The target is ubiquitin C-terminal hydrolase 13 from Arachis.

Target sequence: MENQEKIGETFETFKWTIKDFYKLKSKKIYSQNFYIGGHSWRILMYPKGNRVDYLSIYLDAGTLADVETRFSKFKLVLINQVNDKLTQIKETQHTFNARESDWGFTSFIPLADLYIYNKGFIVNDTCIIEARISISHPELEKKVDEAAPPVSVQVPAKPIEHADNPIPMDMSAIPIDELVDFRGLGKIEKAFVPLLDEVYAKHPSVIGC

Starting minibinder: MSSRERVREALETAKRLAANPDPNLDTLRKAAVYLLEAILEDRSGDRELYREAREFLRRSFPFQARVIDEIFEAARRGR

Predicted structure:
């Protein structure tokens, strides 16, 4: 699959060089903030996967106000430092908001392909990830010149909901996570515990049964 | 925005995230818990909306089903 940019579309690039890659112990790490298209961004990456056996990479818009939205078309790139033809590029688009402040790929590349010697993604304990963000579409340039109206990209959500026949989440795709007892209500996924503990603390009436 | 509208918006956000074939699971979990909080804080008691939200949450998060049920029962007691 070739990199194809349409006429009138330009991508600006932030390159994130991550040294001491094998020594990373954190579940997730952020790049430095960078500015593209008049907005601050950062890259979010899970070196051992976001509960999957894949490298997970997302573009992150940071903290947005409740009414703030930001549309972006972007690519996330894992550079093959030995053979550029093996560079992994995935493209998506998203309207970022306070509840959906990051977007990208939980299953970017298998960890086996990332961490095995001579695959070219980690060289001299260094990994290179890029964010390539679309700027200066002719319509976007008009918006910038006109001091862009606040309507920005609240295109009414097309009815992508399948209310008549909803498609359930594939339960086999849920990451295998440690299950722990929660308040005598059976075993739940550990990742839910801190979030639910806050709910019970804020709403003690839940306990009163 | 009314507490009922907050529940509706929280439900639609969680549905949109769950429909993503490759979602950020931390974000999806936060959206689910936000919906549960919206249910606890809702004053409308819209039975159809509660049923829709409970069915979605139970289907999407089967390991958490008993916690979900407890929260919906507490919201009903608060009516």
């Amino acid at each position: 699959m070739e990199n194809q940019e349409k006429i009138g579309e330009t991508f600006e690039t932030f390159k994130w060089t991550i040294k001491d890659f094998y020594k990373l112990k954190s579940k997730k790490i952020y790049s430095q903030n960078f500015y593209i298209g008049g907005h601050s961004w950062r890259i979010l990456m899970y070196p051992k996967g976001n509960r999957v056996d894949y490298l997970s990479i997302y573009l992150d818009a940071g903290t947005l106000a409740d009414v703030e939205t930001r549309f972006s078309k972007f690519k996330l790139v894992l550079i093959n430092q030995v053979n550029d033809k093996l560079t992994q590029i995935k493209e998506t688009q998203h309207t970022f908001n306070a509840r959906e402040s990051d977007w990208g790929f939980t299953s970017f590349i298998p960890l086996a392909d990332l961490y095995i010697y001579n695959k070219g993604f980690i060289v001299n304990d260094t990994c290179i990830i890029e964010a390539r963000i679309s700027i200066s579409h002719p319509e976007l340039e008009k918006k910038v010149d006109e001091a862009a109206p606040p309507v920005s990209v609240q295109v009414p959500a097309k009815p992508i909901e399948h209310a008549d026949n909803p498609i359930p989440m594939d339960m086999s795709a849920i990451p295998i996570d440690e299950l722990v007892d929660f308040r005598g209500l059976g075993k739940i996924e550990k990742a839910f515990v801190p979030l639910l503990d806050e709910v019970y603390a804020k709403h003690p009436s839940v306990i009163g049964c | 925005m009314s507490s009922r509208e907050r529940v509706r918006e929280a439900l639609e956000t969680a549905k949109r995230l769950a429909a993503n074939p490759d979602p950020n699971l931390d974000t999806l979990r936060k959206a689910a818990v936000y919906l549960l909080e919206a249910i606890l804080e809702d004053r409308s008691g819209d039975r159809e909306l509660y049923r829709e939200a409970r069915e979605f949450l139970r289907r999407s998060f089967p390991f958490q089903a008993r916690v979900i049920d407890e929260i919906f029962e507490a919201a009903r007691r608060g009516r």

All structures and binding effects described here are computed, and none has been measured.

The first step puts tyrosine in place of the binder's Phe61 and asparagine in place of its Ile71. This variant is predicted to bind much more weakly than the starting design, which remains the baseline. Tyr61 still rests on the target's Phe192, but Asn71 loses isoleucine's light contacts with the target's Leu196, Val199 and Tyr200, and the binder shifts. A polar amide may suit that greasy patch poorly, though the tyrosine could share the blame.

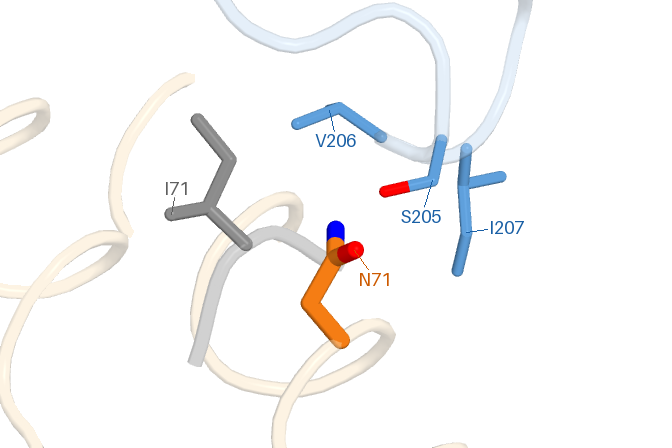
Asparagine in place of Ile71 near the target's Ser205, Val206 and Ile207, with the old side chain gray, the new one orange and target residues blue. Each close-up shows one of several predicted models, with close polar atoms joined by dashes; the text counts only contacts that most of the models share.

Next the binder gets tryptophan in place of Glu37 and glutamine in place of Arg77. The pair is computed to be favorable and becomes the baseline. Glu37 packed only against the target's Val199, whereas the broad indole covers Glu198, Val199 and Lys202. Gln77 gives up a hydrogen bond to the backbone of the target's Ser205. As the binder resettles, its Glu70 gains hydrogen bonds to the backbone of the target's Gly208 and Cys209, while its first helix leaves the target's Glu100. The wider coverage at position 37 plausibly helps, but neither mutation is tested alone.

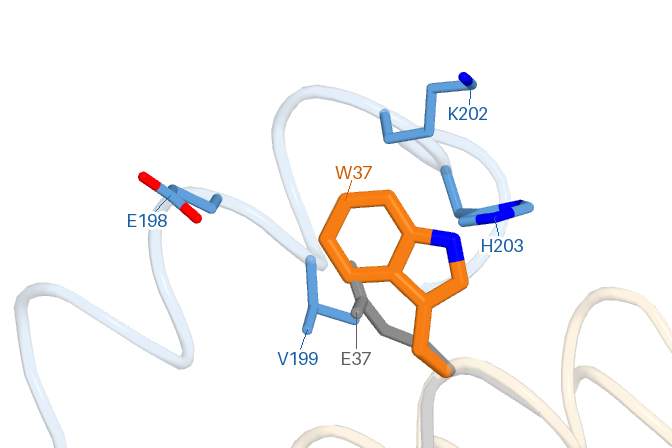
Tryptophan in place of Glu37, with the target's Glu198, Val199, Lys202 and His203.

With phenylalanine in place of Trp37 and tyrosine in place of Phe63, the binder is predicted to bind far more weakly. Phe37 keeps tryptophan's partners and adds the target's His203, while Tyr63 keeps the target's Leu179 and adds Glu189. These local contacts do not explain the drop. It may instead reflect a shift that pulls the binder's Arg66 off the target's Leu185, and its Glu70 off Gly208.

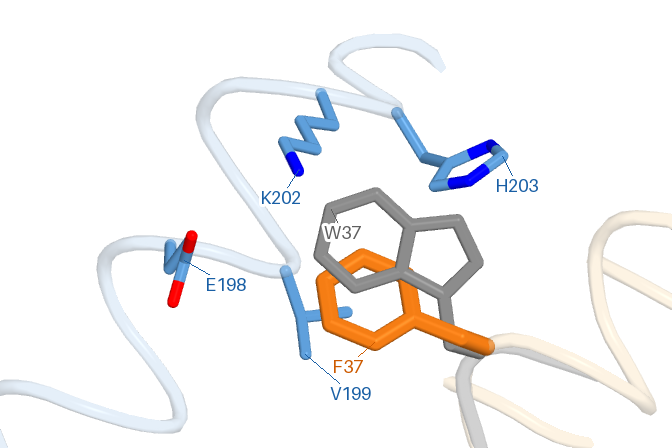
Phenylalanine in place of Trp37, beside the target's Glu198, Val199, Lys202 and His203.

Leucine in place of the binder's Glu70, on its own, is computed to be strongly unfavorable. The glutamate, in the fourth helix, packs against the target's Leu185, Tyr200 and the stretch from Val206 to Cys209, and hydrogen bonds to Tyr200 and the backbone of Gly208 and Cys209. Leucine keeps only Val206, and the binder docks differently. Despite its largely hydrophobic surroundings, this position seems to need a polar tip.

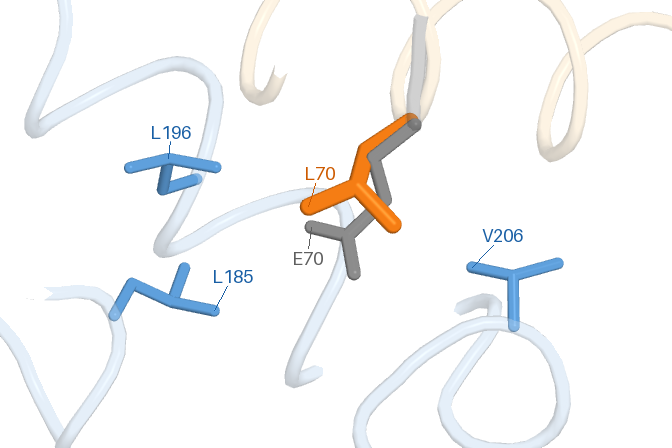
Leucine in place of Glu70, with the target's Leu185, Leu196 and Val206.

The following step tries aspartate in place of the binder's Trp37, and the result is predicted to bind more weakly. Asp37 forms a salt bridge with the target's Lys202 and a hydrogen bond with His203, and the binder's first helix returns to the target's Glu100. However, the packing on the target's Glu198 and Val199 is gone. Covering that surface appears to be worth more than an ion pair, which must compete with water.

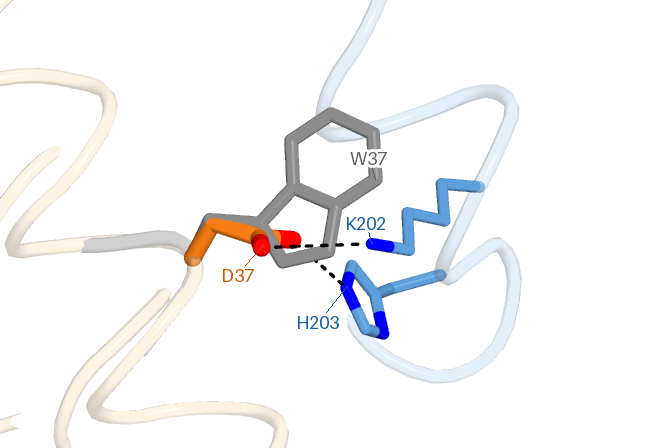
Aspartate in place of Trp37, next to the target's Lys202 and His203.

Isoleucine in place of Ser60, together with methionine in place of Ala74, is computed to be unfavorable. Binder position 60 makes no lasting contact with the target either way. Ala74 sits against the target's Val206 and Cys209, while the longer methionine lies on Tyr200 and Ser205. The binder's first helix regains the target's Glu100, but its Leu40 and Val67 lose hydrophobic contacts and its Arg29 loses a salt bridge to the target's Glu189. Methionine may be too bulky here.

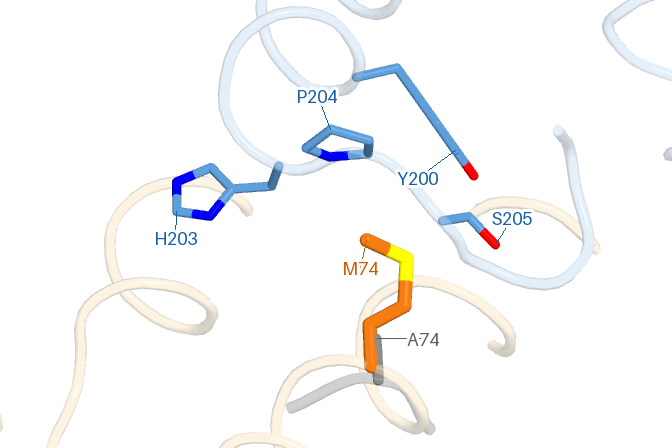
Methionine in place of Ala74, among the target's Tyr200, His203, Pro204 and Ser205.

A binder with glutamate in place of Leu36 is predicted to bind much more weakly, and no reliable docking emerges for it. The leucine only grazes the target's Leu196, so lost contact alone is an unlikely explanation. A charge here may be costly to bury, or may disturb the packing of the binder's own second helix.

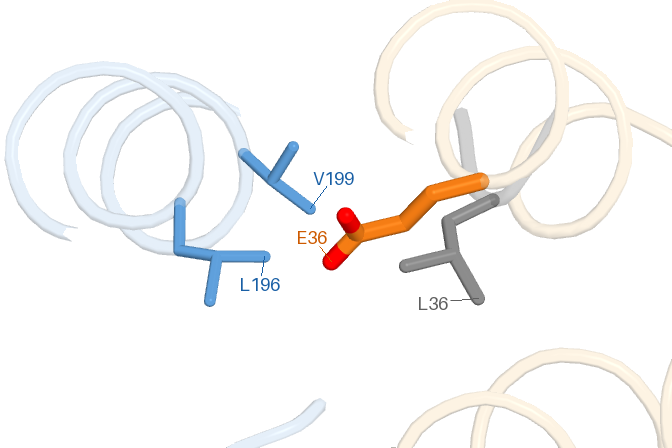
Glutamate in place of Leu36, overlaid on the baseline complex near the target's Leu196 and Val199.

Then come valine in place of Pro23 and leucine in place of Phe63, both in binder loops. This design is predicted to bind more tightly and takes over as the baseline. Pro23 had no stable contact in the previous baseline, whereas the backbone of Val23 hydrogen bonds to the target's Thr106. Position 63 moves from the target's Leu179 to Met171. The first helix also docks again, with the binder's Arg16 forming a salt bridge to the target's Glu100 and its Leu17 packing on Glu100 and Trp103. Removing proline may let the loop fit better, though the credit cannot be divided.

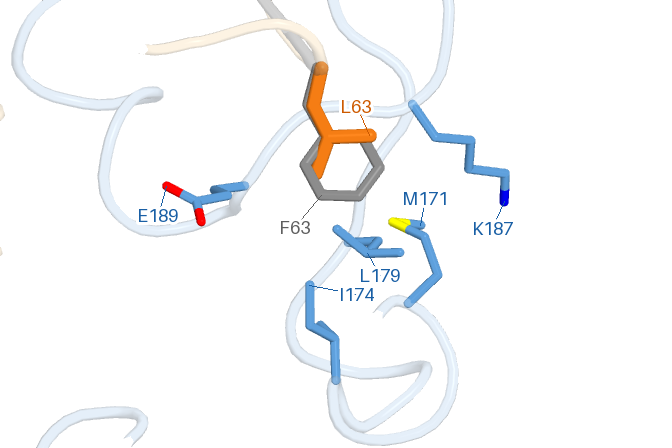
Leucine in place of Phe63, with the target's Met171, Ile174, Leu179, Lys187 and Glu189.

Combining valine in place of Lys30 with methionine in place of Ala74 is computed to be very unfavorable. The binder's Val30 touches the target's Leu195, as the lysine did. Met74 again abandons the target's Val206 and Cys209, this time for Tyr200 and Ile207, and the binder's Arg16 and Leu17 lose their hold. Both variants with Met74 fall behind, which suggests that a small residue fits better, although each carries a second mutation.

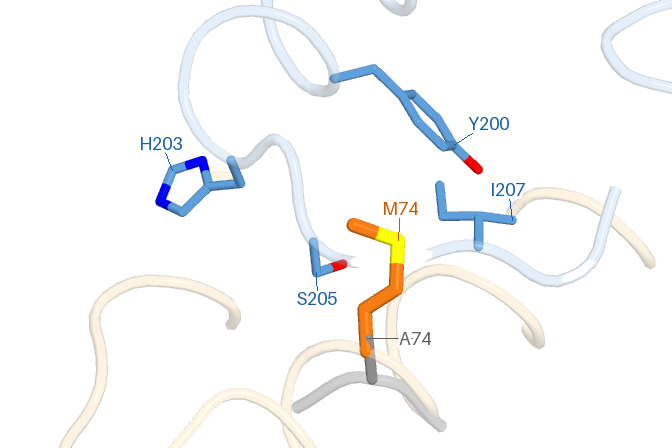
Methionine in place of Ala74, beside the target's Tyr200, His203, Ser205 and Ile207.

With lysine in place of Ile71, the binder is predicted to bind far more weakly, and its position on the target becomes uncertain. The isoleucine packs against the target's Tyr200, in a patch rich in nonpolar side chains. Burying a charge there is probably expensive, which agrees with the earlier result for the variant carrying Asn71.

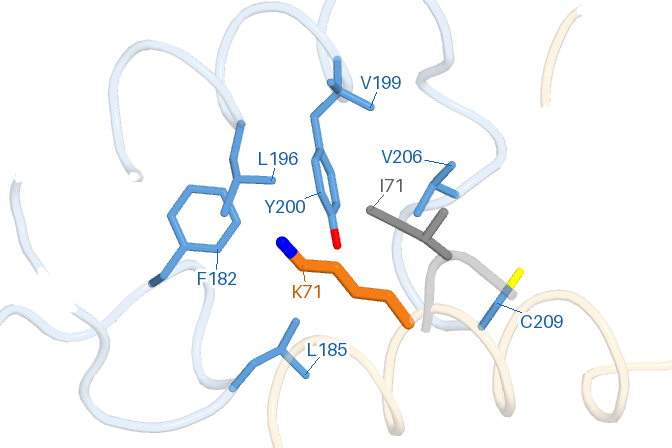
Lysine in place of Ile71, overlaid on the baseline complex near the target's Leu196, Val199, Tyr200 and Val206.

Another step introduces isoleucine in place of Asn24 and alanine in place of Glu70, and is computed to be highly unfavorable. The binder's Asn24 hydrogen bonds to the target's Asn50 and Asp102 and packs on Tyr58, while isoleucine merely brushes Lys48, Val52 and Asp53. Ala70 retains the target's Leu185 and Cys209 but none of glutamate's hydrogen bonds. Two polar anchors disappear together, and either loss could matter.

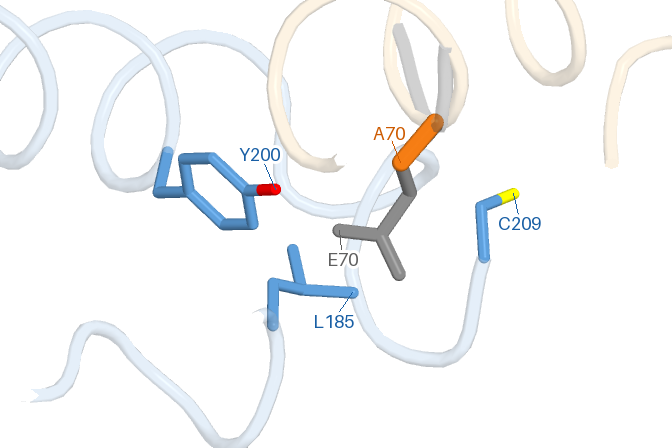
Alanine in place of Glu70, with the target's Leu185, Tyr200 and Cys209.

Valine in place of Tyr34 and lysine in place of Arg59 give a binder predicted to bind much more weakly. Tyr34 lies against the target's Arg99, a common partner for aromatic rings, and the shorter valine has no persistent contact. The binder's Arg16 and Leu17 also come away. Since position 59 stays off the target with either residue, the missing ring is the likelier cause.

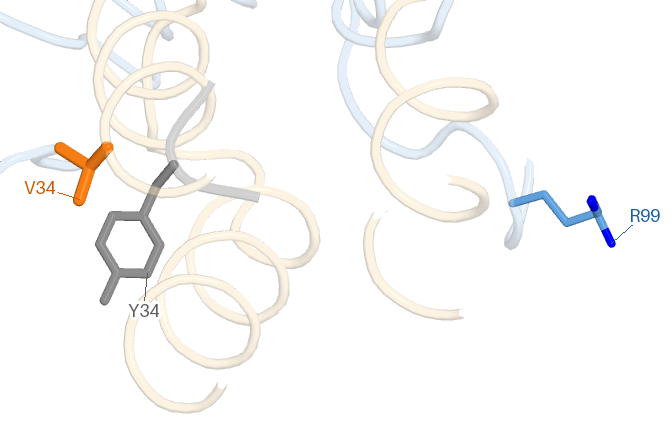
Valine in place of Tyr34, shown with the target's Arg99.

Tyrosine in place of the binder's Val33 is computed to be strongly unfavorable, leaving no dependable model of the complex. The valine nestles against Phe192 and Leu195 on a target helix. There is probably too little room between the two proteins for a large ring and its hydroxyl.

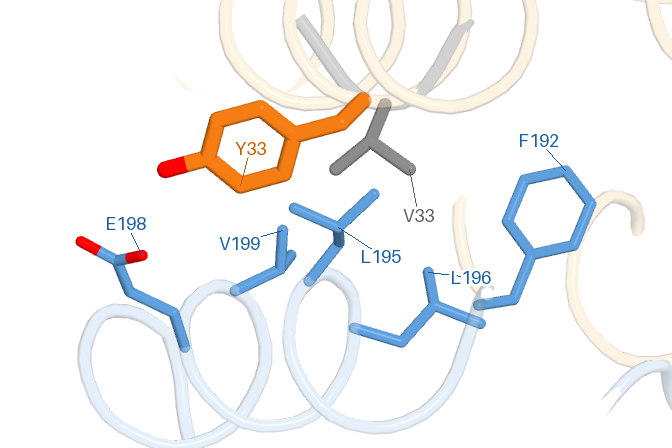
Tyrosine in place of Val33, overlaid on the baseline complex near the target's Phe192, Leu195, Leu196 and Val199.

When the binder carries methionine in place of Asn20 and glutamate in place of Tyr34, it is predicted to bind far more weakly. Asn20 only skimmed the target's Trp103, while Met20 settles on the target's Tyr22, Lys48 and Tyr115. Glu34 meets the target's Tyr117 rather than pairing with Arg99. The binder's first helix trades its contacts on the target's Glu100 and Trp103 for new ones, apparently a poor exchange, though either mutation could drive it.

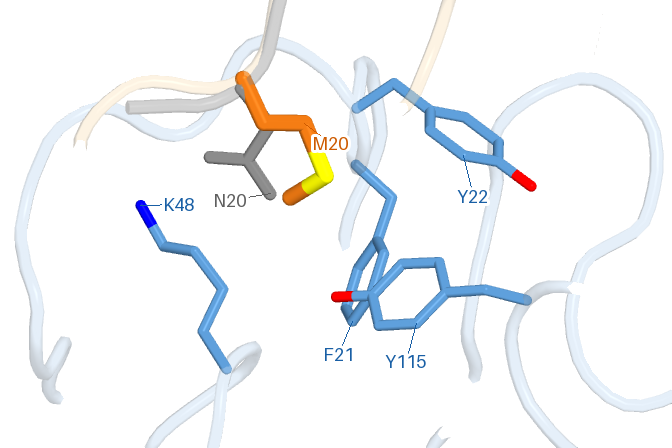
Methionine in place of Asn20, among the target's Phe21, Tyr22, Lys48 and Tyr115.

Phenylalanine in place of the binder's Asn24 is computed to be unfavorable. The ring packs on the target's Arg51, Val52 and Asp53, but cannot reproduce the amide's hydrogen bonds to Asn50 and Asp102. The first helix again slides away from the target's Glu100 and Trp103. This single mutation suggests that Asn24 helps hold its end of the binder in register.

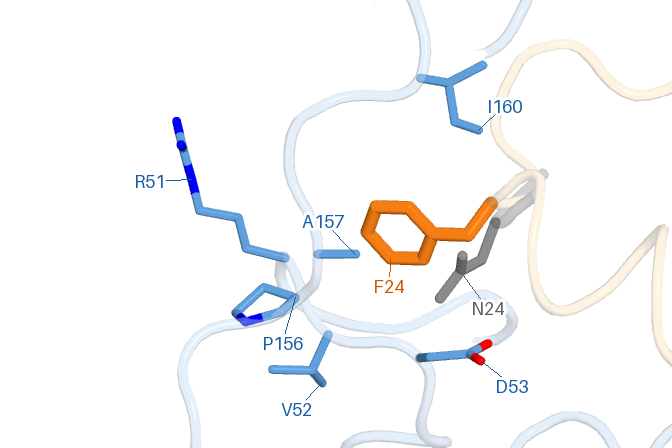
Phenylalanine in place of Asn24, next to the target's Arg51, Val52 and Asp53.

In the same binder loop, tyrosine in place of Asp22 and glycine in place of Val23 yield a design predicted to bind more weakly. Asp22 packs on the target's Phe105 and hydrogen bonds to the backbone of Thr106 and Ser107, while the tyrosine hardly reaches Asp164. Gly23 loses the backbone bond to the target's Thr106, and the binder's Arg16 and Leu17 detach. Losing the carboxylate and loosening the loop could both contribute.

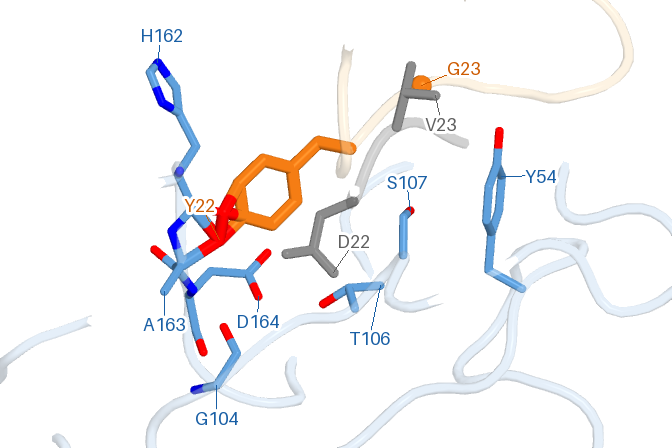
Tyrosine in place of Asp22 and glycine in place of Val23, with the target's Gly104, Thr106, Ser107 and Asp164.

With glutamate in place of Gln64, the binder is predicted to bind more tightly, and the mutation is kept. Glu64 preserves the packing on the target's Ile188 and Phe192 and adds a hydrogen bond to the backbone of Glu189. A carboxylate is a good acceptor for a backbone NH, which may outweigh the repulsion from Glu189's own nearby charge.

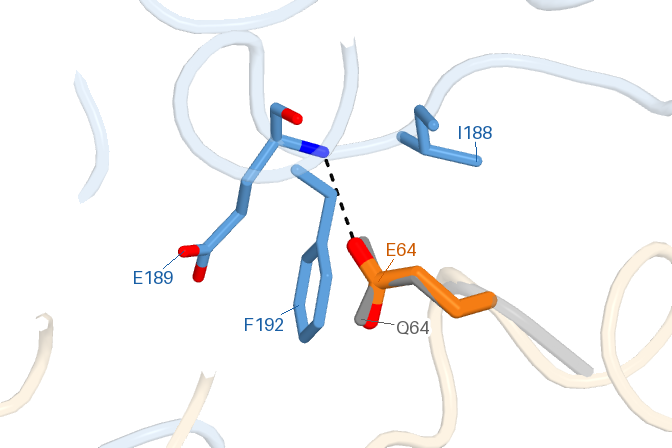
Glutamate in place of Gln64, with the target's Ile188, Glu189 and Phe192.

That design is the best overall. It carries Val23, Trp37, Leu63, Glu64 and Gln77, has a confidently modelled interface, and is predicted to bind much more tightly than the starting binder.

Final sequence: MSSRERVREALETAKRLAANPDVNLDTLRKAAVYLLWAILEDRSGDRELYREAREFLRRSFPLEARVIDEIFEAARQGR

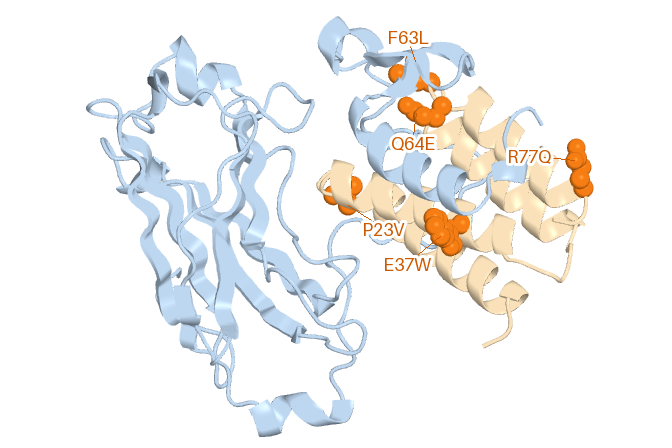
The whole final complex, with the target pale blue, the binder pale orange and side chains that differ from the start as orange spheres.

For this target, the predictions favor a binder that covers the surface from Phe192 to Val206 with well-fitted nonpolar side chains. On the binder, that means a compact Val33, a broad Trp37, hydrophobic Leu36 and Ile71, and probably a small residue at 74.

Around that core, they favor specific polar anchors. The binder's Glu70 holds the target's Tyr200 and the backbone of Gly208 and Cys209, and its Glu64 reaches the backbone of Glu189. At the other end, its Asn24 bridges the target's Asn50 and Asp102. With less direct evidence, the binder's Asp22 on the target's Thr106 and Ser107, and its Tyr34 on the target's Arg99, also look worth keeping.

The changes to avoid, by these predictions, are charges at binder positions 36 and 71, a large ring at 33, a short acid at 37, and hydrophobic replacements at 24 or 70. New contacts often fail to pay off when they come with a shift that breaks existing ones.